# Shaping an antibody Fv against a Planctomycetota Hpt domain

Target, an Hpt domain protein from Planctomycetota: MTSTTTTNSSIIDYDELIDRMMGSAAMASRMLKRFVETARVDCDDLESTVRLGDKSTLSSLAHRHKGTARTMAMPRVAEVAAELERRAHSDSTSELLGLVDELRQLHGEVSRIEEIGLSNLPCNQGREE

Starting antibody Fv: VH: EVQLVESGGGLVQPGGSLRLSCAASGFTSIRDSTHWVRQAPGKGLEWVGLIYLEDGTAIYDPKFQDRATISADNSKNTAYLQMNSLRAEDTAVYYCARGPFLNLKYWGQGTLVTVSS VL: DIQMTQSPSSLSASVGDRVTITCRASRDIGFLLNWYQQKPGKAPKVLIYYVEFLAEGVPSRFSGSGSGTDYTLTISSLQPEDFATYYCLQSDDDSWTFGQGTKVEIK

The predicted pose of the binder on its target:
């Protein structure tokens, strides 16, 4: 069995992201910046929807967030969004807010990566030019 | 240089079935998805469904879910659309399109299916 | 299901005109929107990925913008080869919806 570090908790799958951005690191970087710029508002919308008890809207917002995260090759973000979508109608407000808090933590990690630059991360071994 | 060629179109009677093929050639990643998109004469584009080639997962527009099947044979670099219970409204040019994840980057020329009432 | 409404359904314009086509989504779709061009008798081709990124070989007179529910394709100076029908497409893993199309015709 190969090591699971290559399939582990890396928050952005760099190779997959580049492929989805037509091989362009520049496009990937600009898309990452856009994603980061909207992340706080997205999480605020999810939280307020949880607090309002509007479960149908919550499921729809979580579904959209999952799709966006998949496009950006962020499997951990997508999984937490998928959990929020799945549990929107069954879980308590407190449990759902816990999932939103997980999303906020993950978006904090993504924001740090965006500030550092995708190609500057140790696991990507490159640098932007 | 992916080239996509649809085949299997033609005249079908109402209640019948179609089975379309989308043969791909050139340098193509199995991490692509292949989509089926149709266009009735004089009308707009309508997405039918997709298959993710790497793991064979298929997803459909709900209006086709109960009578469409999308499959792929990666050893032949070919995707398929099977539709049953055809009606006159299914008359359309059927395109396959392929690309990374969300992108319909490469398109075939389409194959016409006519369902005569 | 997400509804996509394009405006206008058709327009007439002259070479050199600035053309603006809009798509409105029934809910926020973020950056998950692409634009396609189709000429009569031909398959569509991709113009713009993810709201704003031009596909390879697409002239810089094309641009895209938008967020939330409102998206715009702009042709800054219309050329003879730009007379076609344009479609927006929203997508995620399990929901893909084209707008109804906008036909751009010569005046």
């Amino acid at each position: 069995m190969t090591s699971t570090t290559t399939t582990n908790s890396s928050i952005i799958d760099y190779d997959e992201l580049i492929d989805r951005m037509m091989g362009s690191a520049a496009m990937a970087s600009r898309m990452l910046k856009r994603f980061v710029e909207t992340a706080r508002v997205d999480c605020d919308d999810l939280e307020s929807t949880v607090r309002l008890g509007d479960k149908s809207t919550l499921s729809s917002l979580a579904h959209r967030h999952k799709g966006t995260a998949r496009t950006m090759a962020m499997p951990r973000v997508a999984e937490v969004a998928a959990e929020l979508e799945r549990r929107a109608h069954s879980d308590s407000t407190s449990e759902l807010l816990g999932l939103v808090d997980e999303l906020r933590q993950l978006h904090g990690e993504v924001s740090r990566i965006e500030e550092i630059g995708l190609s500057n991360l140790p696991c990507n071994q490159g640098r932007e030019e | 240089e992916v080239q996509l060629v649809e085949s299997g179109g033609g005249l079908v009677q109402p209640g019948g079935s179609l089975r379309l093929s989308c043969a791909a050639s050139g340098f193509t990643s199995i991490r692509d998805s292949t989509h089926w998109v149709r266009q009735a004469p004089g009308k707009g584009l309508e997405w039918v469904g997709l298959i993710y080639l790497e793991d064979g997962t298929a997803i459909y527009d709900p209006k086709f879910q109960d009578r469409a099947t999308i499959s792929a044979d990666n050893s032949k670099n070919t995707a398929y659309l099977q539709m049953n219970s055809l009606r006159a409204e299914d008359t359309a040019v059927y395109y396959c399109a392929r690309g990374p994840f969300l992108n319909l980057k490469y398109w075939g020329q389409g194959t016409l299916v006519t369902v005569s009432s | 299901d997400i509804q996509m409404t394009q405006s206008p359904s058709s327009l007439s314009a002259s070479v050199g005109d600035r053309v603006t086509i809009t798509c409105r989504a029934s809910r926020d779709i973020g950056f998950l929107l692409n634009w396609y061009q189709q000429k009569p008798g031909k398959a569509p081709k991709v113009l713009i990925y993810y709201v704003e990124f031009l596909a390879e070989g697409v002239p810089s007179r094309f641009s895209g913008s938008g967020s939330g529910t409102d998206y715009t394709l702009t042709i800054s100076s219309l050329q003879p080869e730009d007379f076609a029908t344009y479609y927006c497409l929203q997508s995620d893993d399990d929901s893909w919806t084209f707008g109804q199309g906008t036909k751009v015709e010569i005046k």

The site was largely helical. It combined a methionine-rich surface (Met21, Met22, Met27, Met31, Met72) with Thr68, Thr71, several arginines and the acidic Glu16. Target residues carry no prefix, whereas H: and L: mark the antibody's heavy and light chains, each numbered sequentially. All structures and outcomes here are a model's predictions, plausible but untested by experiment.

## 1. L:Tyr49→Trp and L:Asp93→Val

This pair outperformed the starting design in silico and became the current lead. At framework position L:49, tryptophan kept tyrosine's contact with Met22 and also reached Met27, as did the neighboring L:Tyr50. In CDR-L3, valine gave up aspartate's salt bridge to Arg70 but still lay against that residue. Broader ring packing on methionine may have outweighed the lost charge pair, although the mutations were not tested separately.

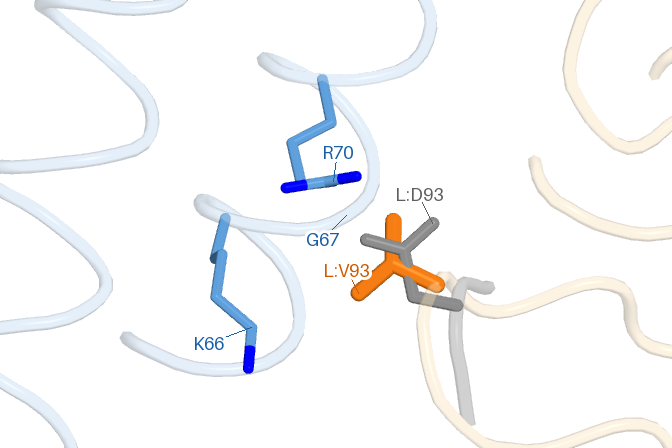
L:Asp93→Val beside Lys66, Gly67 and Arg70, with the old side chain gray, the new one orange and target residues blue. Here and below, any dashes link polar atoms that lie close in one sampled model; a bond that most other predictions lack is treated as absent in the text.

## 2. L:Tyr50→Met and L:Phe53→Trp

These CDR-L2 mutations were predicted to destabilize the complex severely. L:Tyr50 had hydrogen-bonded to the Arg20 backbone while touching Met21, Met27, Met31 and Thr71, and L:Phe53 had rested on Met27, Arg30 and Met31. The variant could not be placed reliably, so its contacts were unknown. Methionine lacks tyrosine's ring and hydroxyl, and tryptophan may have crowded its neighbors.

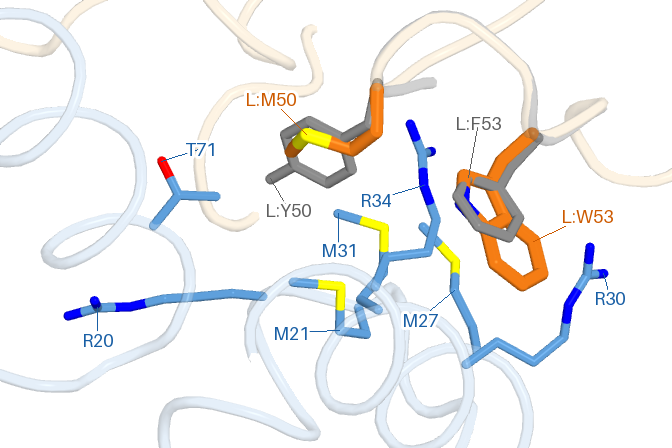
L:Tyr50→Met and L:Phe53→Trp laid onto the lead's pose, near Arg20, Met27, Arg30 and Met31.

## 3. H:Arg31→Lys and L:Leu32→Asn

The variant underperformed badly in silico, with no dependable binding pose. H:Arg31 in CDR-H1 had formed a salt bridge with Glu16, and L:Leu32 in CDR-L1 had covered Gly67 and Thr71. Lysine retains the charge but not arginine's flat, multi-donor tip, while asparagine puts a polar amide in place of a hydrocarbon branch. Either could have been responsible.

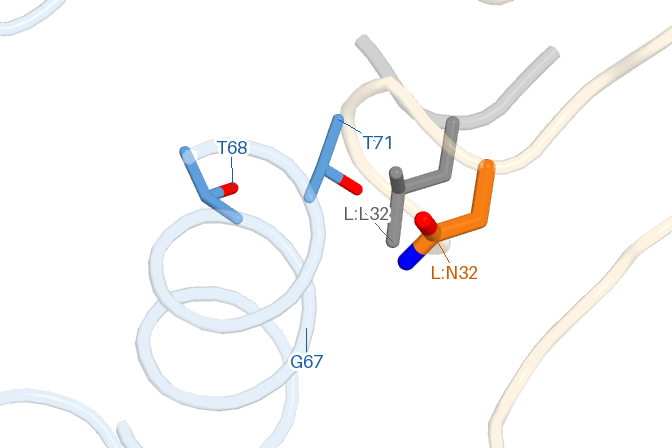
L:Leu32→Asn beside Gly67, Thr68 and Thr71.

## 4. H:Pro100→Arg and L:Phe31→Lys

Strong destabilization was predicted, and the model found no convincing arrangement. H:Pro100 in CDR-H3 had sat against Asp19 and Met22, and L:Phe31 in CDR-L1 against Met31, Thr68, Thr71 and Met72. Removing proline may have loosened its loop, while lysine brought a charge to a largely nonpolar patch.

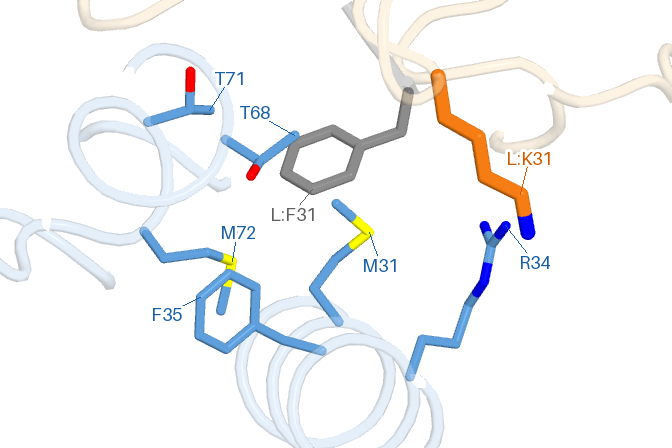
L:Phe31→Lys laid onto the lead's pose, near Met31, Thr68, Thr71 and Met72.

## 5. H:Phe101→Gln and L:Tyr50→Trp

This combination fell far below the current lead in silico and left the pose uncertain. H:Phe101 in CDR-H3 had lain against Arg20, Arg70 and Thr71, and glutamine offers no ring to lay along arginine side chains. Tryptophan kept L:50 aromatic, but its different shape probably could not reproduce tyrosine's backbone hydrogen bond.

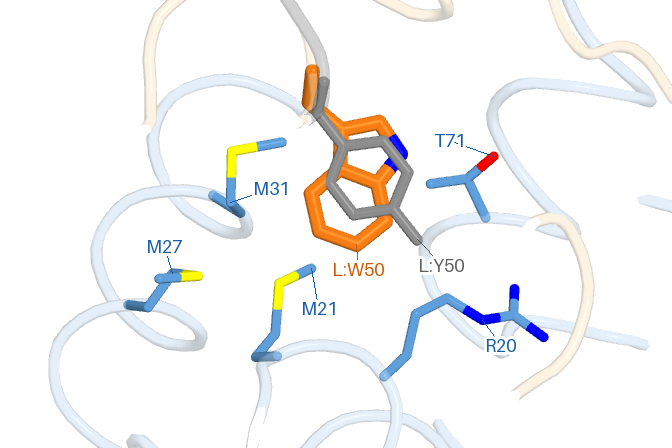
L:Tyr50→Trp among Arg20, Met21, Met27, Met31 and Thr71.

## 6. H:Arg31→His and L:Glu52→Thr

The pair was predicted to destabilize the complex greatly, and no trustworthy pose emerged. In the current lead, H:Arg31 paired with Glu16, and L:Glu52 of CDR-L2 paired with Arg30 and Arg34. Histidine is shorter than arginine and mostly neutral, and threonine is uncharged, so both sets of salt bridges were probably forfeited.

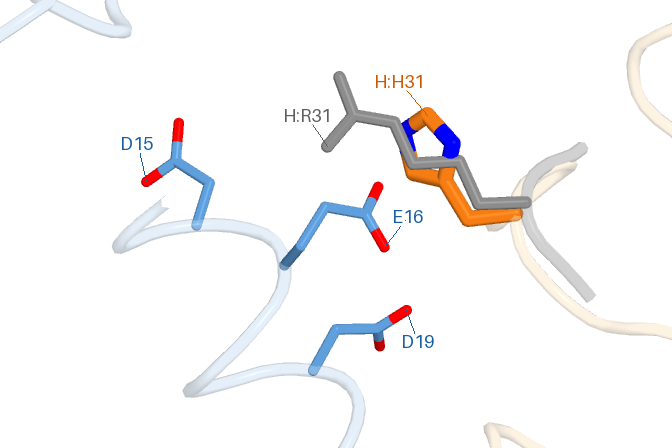
H:Arg31→His laid onto the lead's pose, near Asp15, Glu16 and Asp19.

## 7. L:Phe31→Gln and L:Glu52→Trp

In silico, this variant underperformed by a wide margin and could not be positioned with confidence. Glutamine is a polar, flexible substitute for the ring that had met Met31 and Met72. Tryptophan can stack on arginine, but cannot balance the charge of Arg30 and Arg34 as glutamate presumably did.

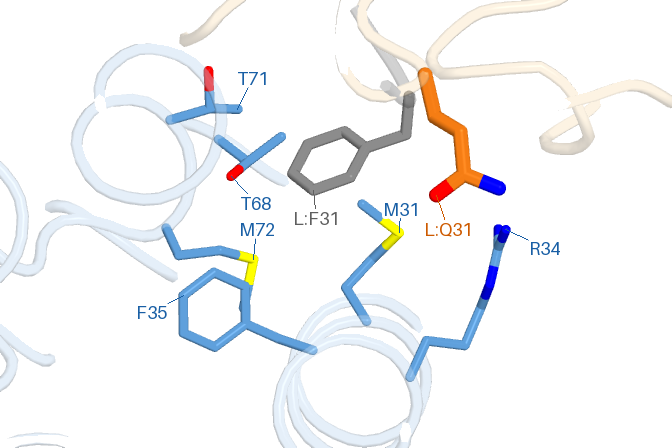
L:Phe31→Gln laid onto the lead's pose, near Met31, Thr68, Thr71 and Met72.

## 8. L:Trp49→Leu and L:Asp92→Ser

A large loss of stability was predicted, with the binding mode unresolved. L:Trp49 had spanned Met22 and Met27, and L:Asp92 in CDR-L3 had hydrogen-bonded to His63. Leucine is hydrophobic but offers less surface than an aromatic ring, and serine is shorter than aspartate. Lost reach at either position could explain the result.

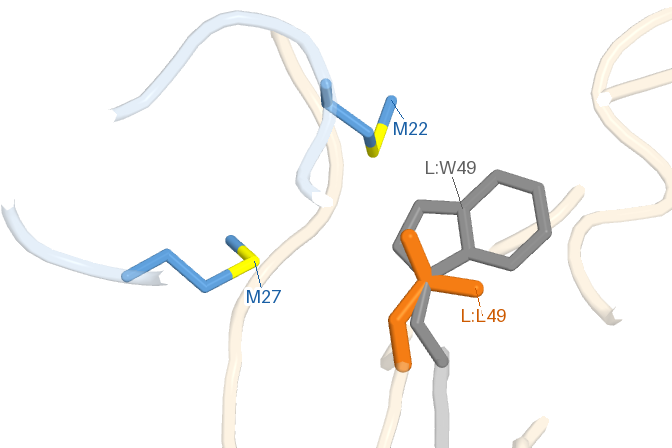
L:Trp49→Leu beside Met22 and Met27.

## 9. L:Tyr50→Lys and L:Phe53→Glu

These mutations underperformed drastically in silico and yielded no credible pose. Both replaced rings that had shared Met27 and Met31. Glutamate might in principle have paired with Arg30, but burying charges against methionines is costly, which may have mattered more.

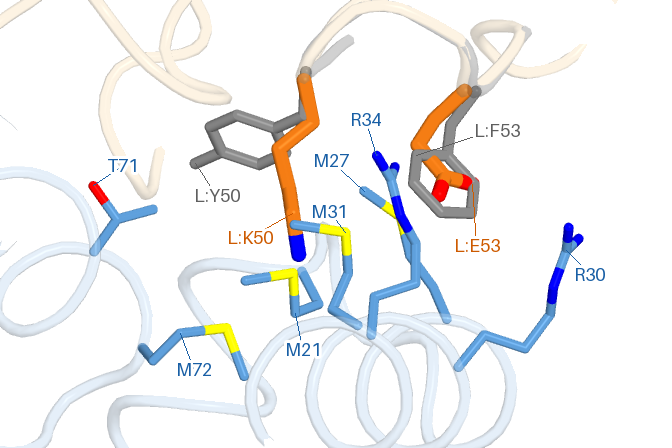
L:Tyr50→Lys and L:Phe53→Glu laid onto the lead's pose, near Met21, Met27, Arg30 and Met31.

## 10. H:Phe101→Tyr and L:Asp92→Asn

Predicted to stabilize the complex, this pair became the current lead. H:Tyr101 stayed on Arg20 but lost phenylalanine's contacts with Arg70 and Thr71. L:Asn92 only grazed His63 and Gly67, without aspartate's hydrogen bond, while L:Leu32 gained a contact with Thr68. These contacts did not readily explain the improvement. They did suggest that the L:92 hydrogen bond was dispensable.

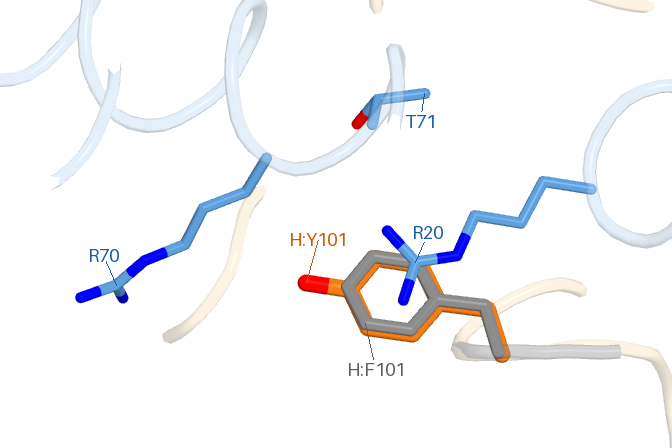
H:Phe101→Tyr beside Arg20, Arg70 and Thr71.

## 11. L:Trp49→Tyr and L:Ser95→Arg

The variant underperformed the current lead in silico and was set aside. Restoring tyrosine kept the Met22 contact but lost Met27, and L:Phe31 traded Thr71 for Arg34. Neither serine nor arginine at L:95, in CDR-L3, engaged the target consistently. The smaller ring was therefore the likelier cause, in keeping with the first trial.

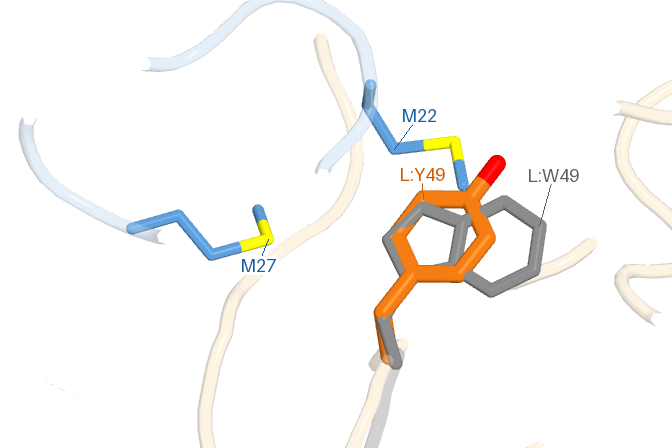
L:Trp49→Tyr beside Met22 and Met27.

## 12. H:Glu54→Arg and L:Ser95→Arg

This pair outperformed the current lead in silico and replaced it. H:Glu54 in CDR-H2 had made no lasting contact, whereas arginine formed a salt bridge to Glu16, alongside H:Arg31. L:Arg95 again found no regular partner, and H:Lys105 lost a contact with Met22. The charge reversal facing an acidic patch plausibly supplied the gain, although it was not tested alone.

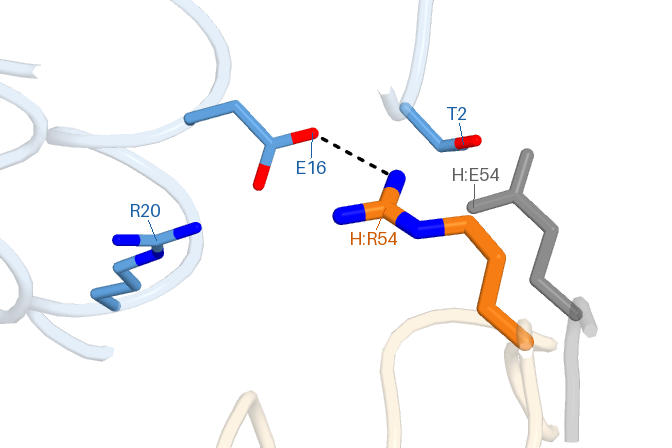
H:Glu54→Arg near Thr2, Glu16 and Arg20.

## 13. L:Phe31→Asn and L:Glu52→Tyr

The mutations were predicted to destabilize the complex heavily, leaving its geometry in doubt. Asparagine, like lysine and glutamine, was probably too polar to replace the ring on Met31 and Met72. Tyrosine, like threonine and tryptophan, removed the negative charge facing Arg30 and Arg34.

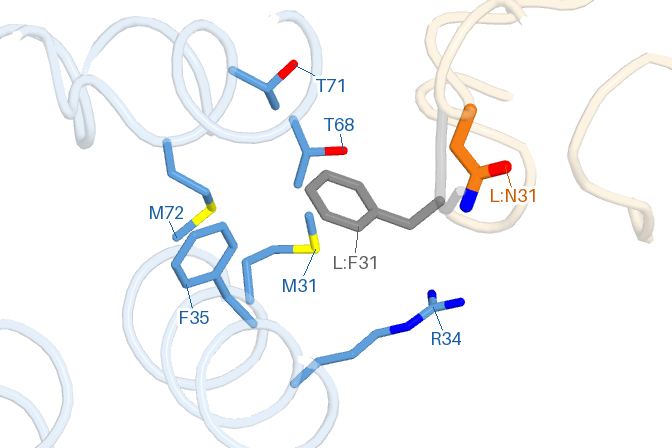
L:Phe31→Asn laid onto the lead's pose, near Met31, Thr68, Thr71 and Met72.

## 14. H:Thr57→Ser and L:Gly30→Ser

This variant underperformed sharply in silico and had no reliable pose. H:Thr57 in CDR-H2 had not steadily touched the target, and L:Gly30 in CDR-L1 had only brushed Arg64 and Thr68, so lost contacts explained little. Glycine may have allowed a close approach or a backbone shape that serine could not.

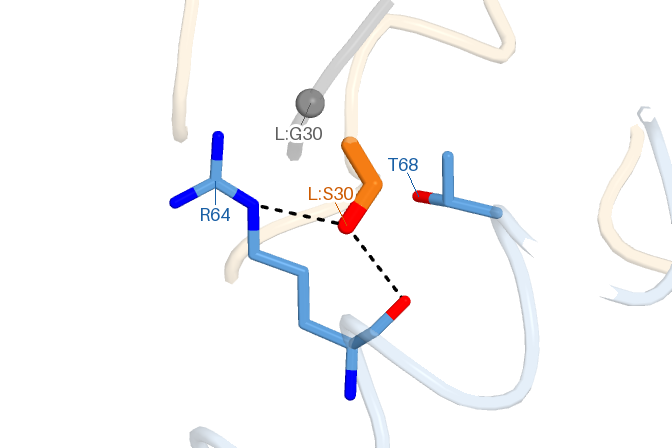
L:Gly30→Ser beside Arg64 and Thr68.

## What the target favored

The best design came from trial 12: VH: EVQLVESGGGLVQPGGSLRLSCAASGFTSIRDSTHWVRQAPGKGLEWVGLIYLRDGTAIYDPKFQDRATISADNSKNTAYLQMNSLRAEDTAVYYCARGPYLNLKYWGQGTLVTVSS VL: DIQMTQSPSSLSASVGDRVTITCRASRDIGFLLNWYQQKPGKAPKVLIWYVEFLAEGVPSRFSGSGSGTDYTLTISSLQPEDFATYYCLQSNVDRWTFGQGTKVEIK

It carried H:Glu54→Arg, H:Phe101→Tyr, L:Tyr49→Trp, L:Asp92→Asn, L:Asp93→Val and L:Ser95→Arg. It far outperformed the starting design in silico, with a confidently modelled interface.

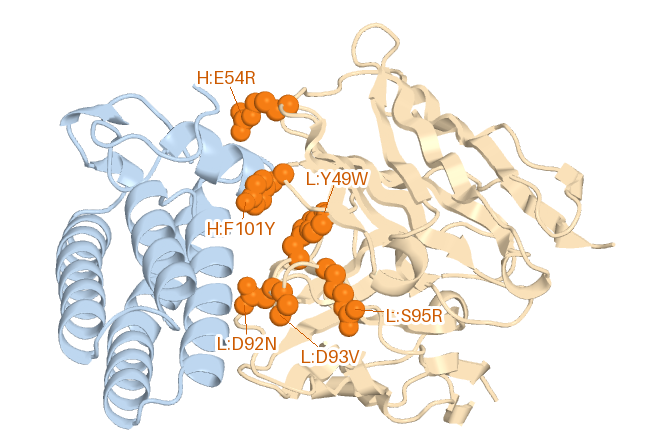
The final complex, with the target pale blue, the binder pale orange and side chains that differ from the start as orange spheres.

The predictions favored aromatic rings over the methionines: L:Phe31, L:Trp49, L:Phe53 and L:Tyr50, which also bonded to the Arg20 backbone. L:Leu32 and H:Pro100 added nonpolar packing, and H:Tyr101 lay against Arg20 and, in the final model, Arg70. Around this core, complementary charges were preferred: H:Arg31 and H:Arg54 for Glu16, and L:Glu52 for Arg30 and Arg34. L:Asp28, never varied, paired with Arg64, whereas L:92 and L:93 did not need their acids.

Because mutations came in pairs, individual roles remained inferences. Taken together, the predictions argued against polar or charged replacements for the core rings, any tested substitute for L:Tyr50 or H:Arg31, a smaller residue at L:49, a neutral one at L:52 and, more tentatively, a side chain at L:30.